The problem at this site on a Spirochaetota phosphonate transporter was to cover a chemically mixed surface, where prolines, valines and aromatic rings lie among polar side chains and exposed backbone groups. Burying such a surface strips away water, and any polar group left without a partner carries a cost.

Target sequence: MNFSDLDLFEKLIIASDDDLDAVNFGIIGINNQNNVVIYNKAEEEYSSYHRNSVVGKNLFLDIAPCMNNYMVALKFEERDSFDETIPYVLSFKVKPAPVQLRLIKKDGNGFVLIKKG

Starting sequence of the 78-residue minibinder: PTMTEKVMDIQQILNDAYFSGEYTLEQLDALEAEANELLEEIEERRRQGRMTKMTEVNEINLKDSLGFIDTLYERLAQ

Folding the sequences together gives this model.
Amino acid sequence: MNFSDLDLFEKLIIASDDDLDAVNFGIIGINNQNNVVIYNKAEEEYSSYHRNSVVGKNLFLDIAPCMNNYMVALKFEERDSFDETIPYVLSFKVKPAPVQLRLIKKDGNGFVLIKKG
Amino acid sequence: PTMTEKVMDIQQILNDAYFSGEYTLEQLDALEAEANELLEEIEERRRQGRMTKMTEVNEINLKDSLGFIDTLYERLAQ
């Protein structure tokens, strides 16, 4: 599966843990309460957090407060369905890192997908 | 606007400025001044025992924003 796939949501919801860990972009899955339910290997390597320390916690309050803003968190709070890719600067690191964020919400399932570059 | 709304505004302006490349020293000075003013307000809340989870999030995001602003100053100096 590829970051730009038009049917990426449908692929994500049926993917095995091995499928999710095989891609080269970060995958964070959240439930309707914004608690992390998926945290793939690429994202573990980016963040240096192990998924066992992340799953079950609130993404925007506990794990990635830098995304707790109008561009990311508020979309998940105010809208029930979307699939949008935005240019974004990850600013919680020593040096700001530009990325593409793909933000998906559908049927009570949310994804924050992170591609470097 | 609330402190949280001001912090979110700063984050959005910096993100947009990074990708557009369109910003001025005056804009960066104003953002830096506002960020420092909000950090002073957070320190006052800390002294008064009025820190909340959102105040902690705002503090983290303001400190990150100051680092982001420094990056944008460096780009203008190029």

All structures and binding outcomes here were computed, and none was checked by experiment. The binder met the target through helices 1 and 3. Each candidate was built on the working design, the best sequence up to that point, and compared with it.

Scoring N61Y suggested far poorer binding. The binder's Asn61, on helix 3, had hydrogen-bonded to the backbone of target Pro65, whereas the tyrosine variant could not be placed reliably. A large ring probably did not fit where a short amide had approached the main chain.

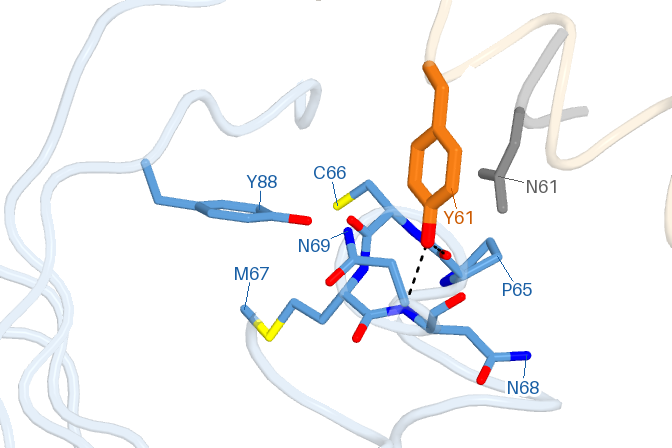
N61Y near target Pro65 and Cys66, with the old side chain gray, the new one orange and target residues blue. The close-ups each come from a single predicted structure, whose polar contacts are dashed; the text goes by what most predictions agree on, which may be fewer bonds.

With M8H in place, the binder was predicted to match the working design. On helix 1, histidine kept methionine's contacts with target Asn69 and Tyr70 and added a hydrogen bond to the backbone of Asn68. That bond may only have repaid the cost of burying a polar ring.

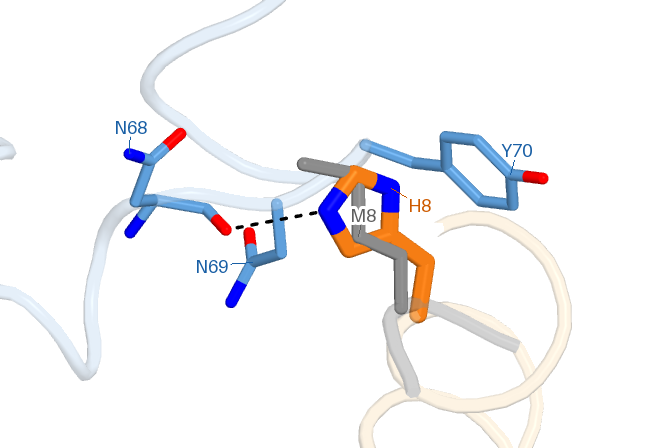
M8H beside target Asn68, Asn69 and Tyr70.

Introduced into the binder, M8L gave a severely compromised predicted affinity. No dependable complex emerged. Leucine is branched and cannot hydrogen-bond through its side chain, so it may have had neither methionine's pliability nor histidine's polarity to offer the target's Asn69–Tyr70 loop.

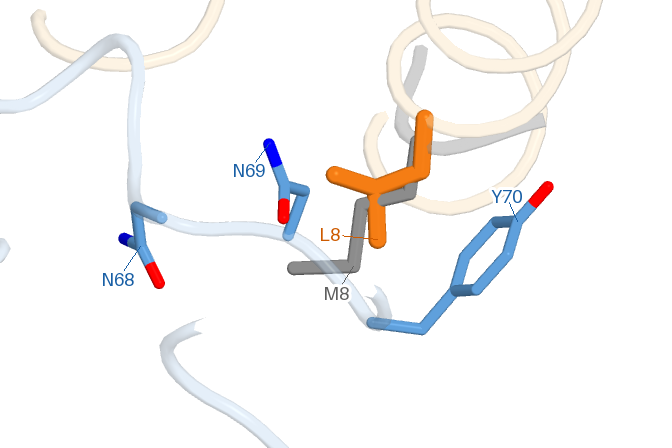
M8L beside target Asn68, Asn69 and Tyr70.

M8N was expected to come out ahead of the working design. Asparagine still lay against target Asn69 and Tyr70, and it also hydrogen-bonded to the Tyr70 backbone. A compact amide appeared to suit this polar loop, and the replacement was carried forward.

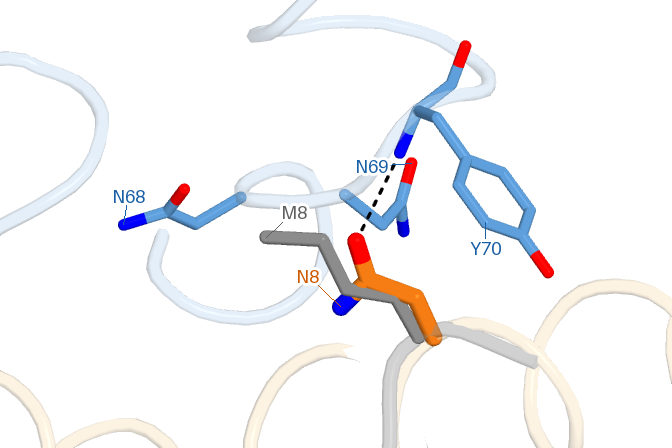
M8N beside target Asn68, Asn69 and Tyr70.

For F19E, the computed effect on binding was strongly unfavorable. The binder's Phe19, on helix 1, had covered target Pro87, Tyr88, Val89 and Pro98. Glutamate left the binding mode unresolved, plausibly because this largely nonpolar patch offered nothing to offset a buried charge.

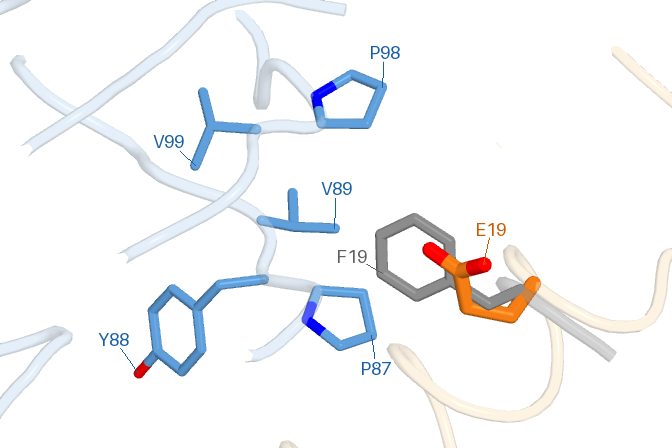
F19E near target Pro87, Tyr88, Val89 and Pro98.

The Q11N variant was predicted to bind far less strongly than the working design. On helix 1, the shorter amide hydrogen-bonded to target Asn69, against which glutamine had rested. However, the binder's Asn8 and Asn15 lost their bonds to the backbone of target Tyr70 and Pro87, respectively. Those losses seemed to outweigh both the new bond and an added contact between Asn15 and target Val89.

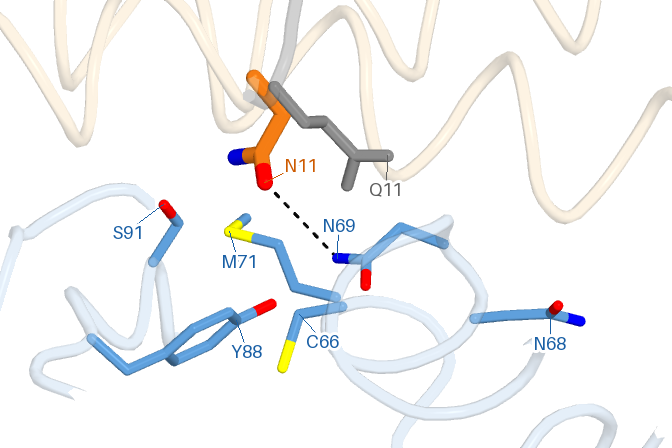
Q11N near target Cys66, Asn69 and Tyr88.

Scoring Q11N/N61M suggested much poorer binding. The pair gave no trustworthy arrangement on the target. Methionine could not reproduce the hydrogen bonds from binder Asn61 to the backbone of target Pro65 and Cys66, but Q11N had been damaging alone, so methionine's share was unknown.

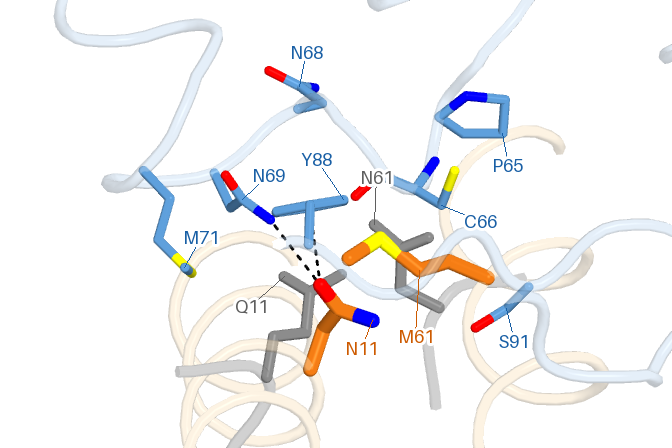
Q11N/N61M near target Pro65, Cys66 and Asn69.

With E5L in place, the binder outperformed the working design in the prediction. Both side chains, early in helix 1, only grazed target Tyr70. Nearby, binder Gln11 and Gln12 gained hydrogen bonds to target Asn69 and Tyr70, respectively, while binder Asn15 lost contact with target Met71. The benefit may therefore have been indirect, through a small resettling of the helix. E5L was kept.

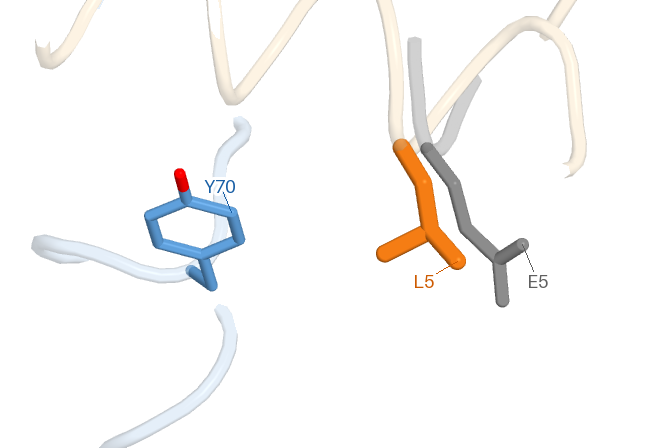
E5L beside target Tyr70.

N61F left the predicted affinity badly compromised. Phenylalanine removed the amide that bonded to the backbone of target Pro65 and Cys66, and the complex could not be modelled with confidence. As with tyrosine, the site appeared to need a small polar group more than a ring.

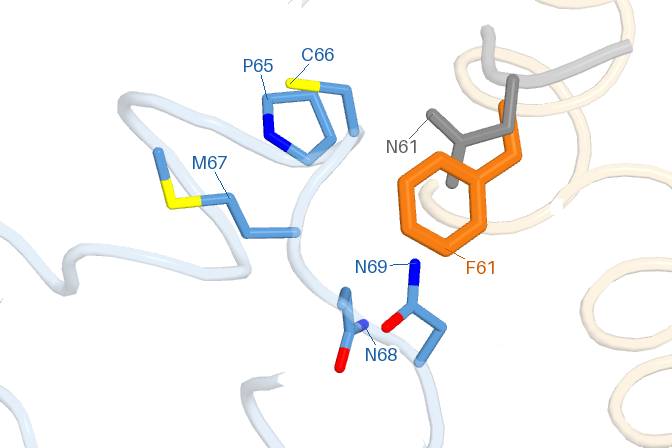
N61F near target Pro65, Cys66 and Asn68.

Y18R was expected to fall far behind the working design. The binder's Tyr18, on helix 1, had lain over target Val89 and Pro98, and no reliable placement was found with arginine. A flexible cation was probably a poor substitute for a flat ring on these nonpolar residues.

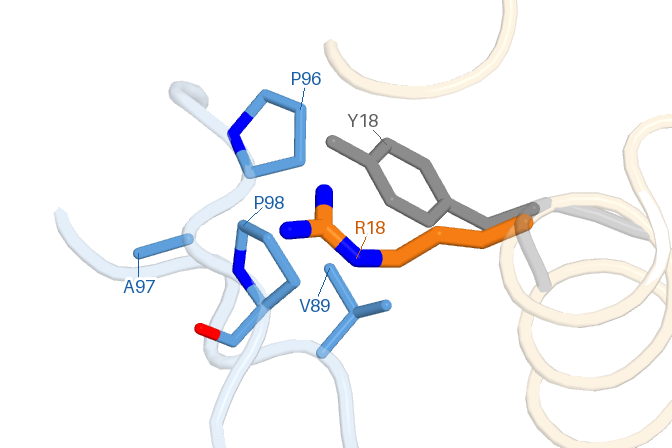
Y18R laid onto the earlier design's pose, near target Val89, Pro96 and Pro98.

The computed call on F19L was neutral. Leucine kept target Pro87 and Val89 but no longer reached Tyr88 or Pro98. Elsewhere, binder Gln11 and Tyr18 gained hydrogen bonds to the target backbone, while binder Asn15 and Lys53 lost such bonds. A smaller hydrophobe thus seemed tolerable, though Phe19 stayed in the working design.

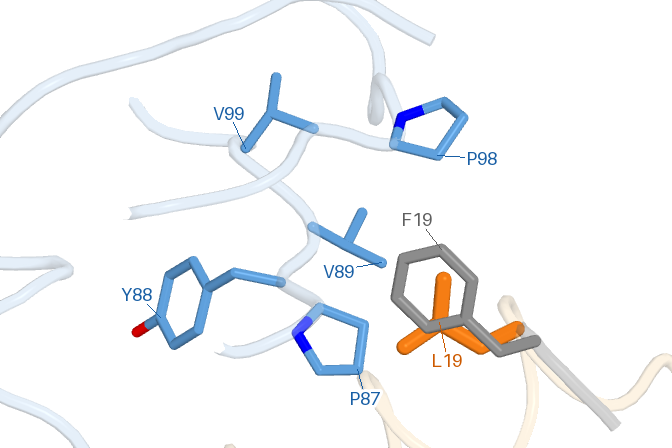
F19L near target Pro87, Tyr88, Val89 and Pro98.

The N8M variant was predicted to bind much less strongly than the working design. Restoring methionine preserved contact with target Asn69 and Tyr70 but removed the bond to the Tyr70 backbone. The hydrogen bonds from binder Gln11 and Gln12 to this loop vanished too, suggesting that Asn8 supported its neighbors.

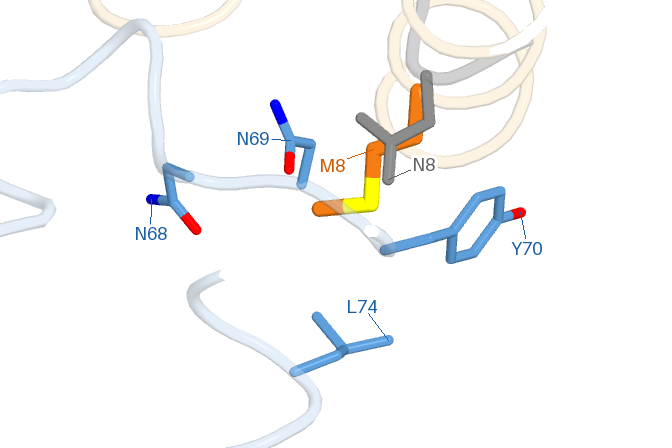
N8M near target Asn68, Asn69 and Tyr70.

Scoring F19D suggested far poorer binding. With aspartate replacing the ring over target Pro87, Tyr88, Val89 and Pro98, the binder's position became uncertain. This echoed glutamate and pointed again to the cost of placing a carboxylate on a hydrophobic patch.

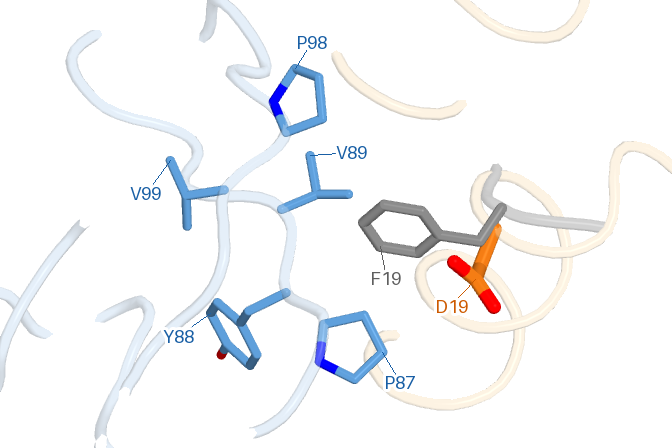
F19D near target Pro87, Tyr88, Val89 and Pro98.

With F19Y in place, the binder was predicted to underperform the working design. Tyrosine retained all of phenylalanine's contacts and added hydrogen bonds to the backbone of target Tyr88 and Val99, while binder Gln11 lost some contact with target Asn69. The contacts did not readily explain the decline, although burying the hydroxyl may have cost more than its bonds returned.

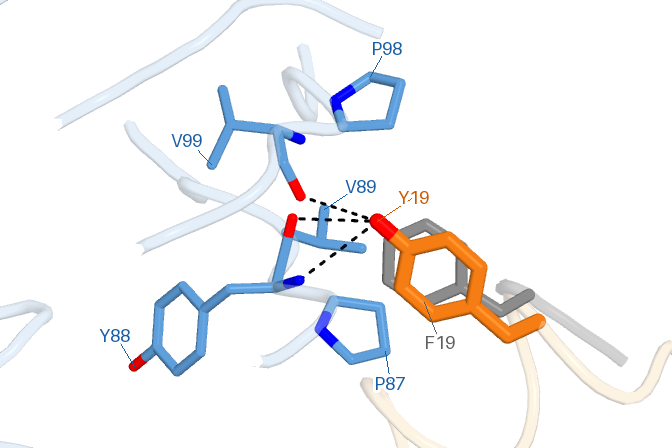
F19Y near target Tyr88, Val89, Pro98 and Val99.

Introducing D9R compromised the predicted affinity. The binder's Asp9, on helix 1, had hydrogen-bonded to target Tyr70, whereas arginine found no lasting partner. Binder Asn8 also lost its bond to the Tyr70 backbone, so the short acceptor probably helped hold this end of the helix against the loop.

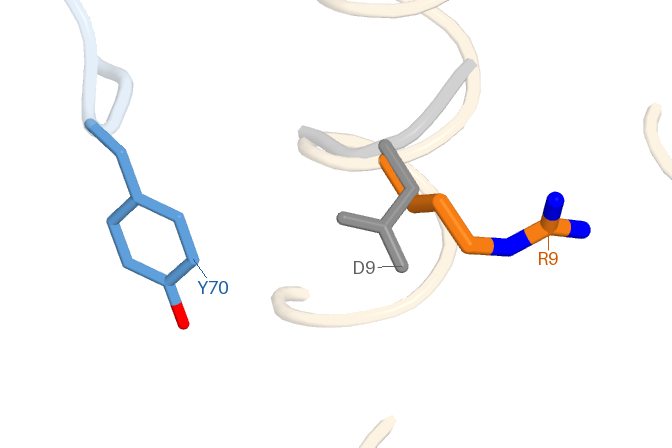
D9R beside target Tyr70.

I60L/D64E was expected to finish level with the working design. On helix 3, leucine met target Pro65 as isoleucine had, and the longer glutamate reached target Phe92 as well as Ser91. Both replacements conserved their chemical class, which may explain the small net effect, and the pair was not retained.

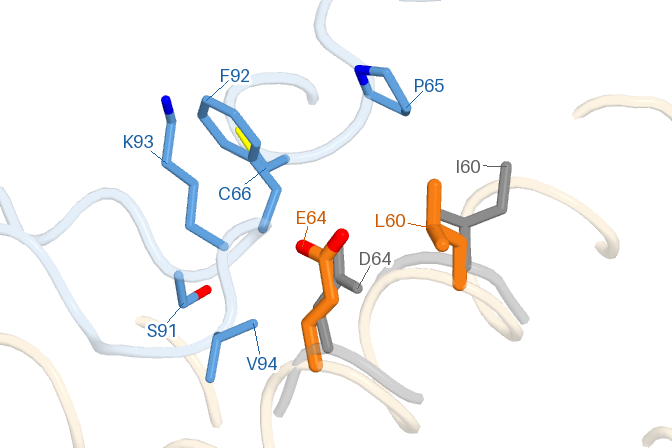
I60L/D64E near target Pro65, Ser91 and Phe92.

For K53V/V57D, the computed verdict was strongly unfavorable. The binder's Lys53, on helix 3, had formed a salt bridge with target Asp62, lain along Leu61 and hydrogen-bonded to its backbone. Valine only brushed Leu61. At binder position 57, contact moved from target Asn68 to Pro65, putting a carboxylate against a nonpolar ring. Either replacement could have been costly, and they were not separated.

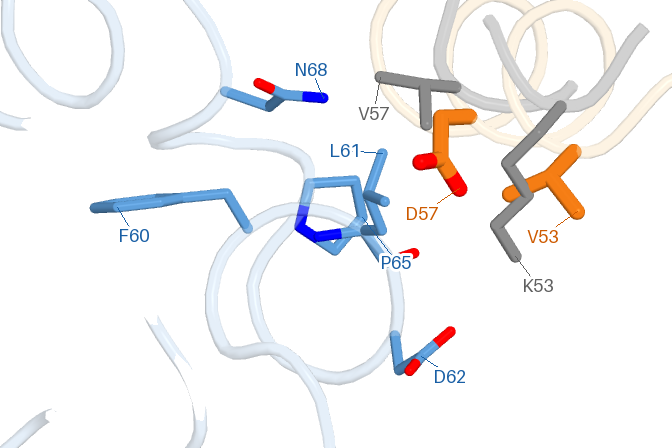
K53V/V57D near target Leu61, Asp62, Pro65 and Asn68.

The F68I/T71S variant was predicted to bind more strongly than the working design. On helix 3, isoleucine kept phenylalanine's contacts with target Val89 and Pro96, while serine largely withdrew from Pro96, which binder Tyr18 now reached. The smaller side chains may have let the tyrosine settle closer, although neither could be credited alone. Both were kept.

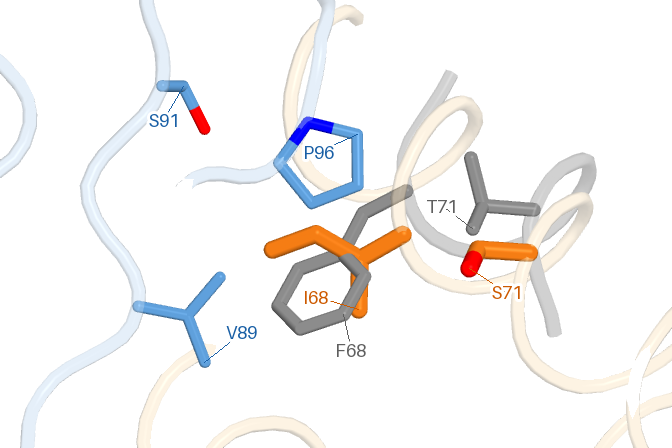
F68I/T71S near target Val89, Ser91 and Pro96.

That candidate was the best overall. It carried E5L/M8N/F68I/T71S, had a confidently modelled interface and was predicted to bind far better than the starting design.

Final sequence: PTMTLKVNDIQQILNDAYFSGEYTLEQLDALEAEANELLEEIEERRRQGRMTKMTEVNEINLKDSLGIIDSLYERLAQ

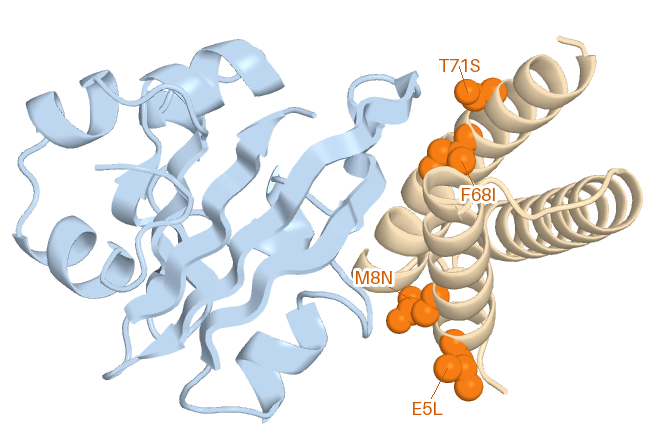
The final complex, with the target pale blue, the binder pale orange and side chains that differ from the start as orange spheres.

Taken together, the predictions favored short polar side chains against the target's loop and exposed backbone, and nonpolar cover for its strands. Facing target Asn69 and Tyr70, the preferred binder residues were Asn8, Asp9 and the full-length amide of Gln11, accompanied by Gln12 and with Leu5 at the edge. Binder Asn61 suited the backbone of target Pro65 and Cys66. Asn15 bonded to the backbone of target Pro87 and Val89 but was never varied.

Over the target patch of Pro87, Val89, Pro96 and Pro98, the predictions favored binder Tyr18, phenylalanine or leucine at 19, and Ile68 paired with Ser71. They also supported keeping binder Lys53 and Val57 together, with the lysine opposite target Asp62, while positions 60 and 64 tolerated a conservative pair of replacements.

The binder choices they argued against were rings at 61, leucine or methionine at 8, arginine at 9 or 18, a shortened amide at 11, and acids or tyrosine at 19. An added hydrogen bond did not by itself improve predicted binding, and the bonds that neighboring residues kept or lost often seemed to matter as much.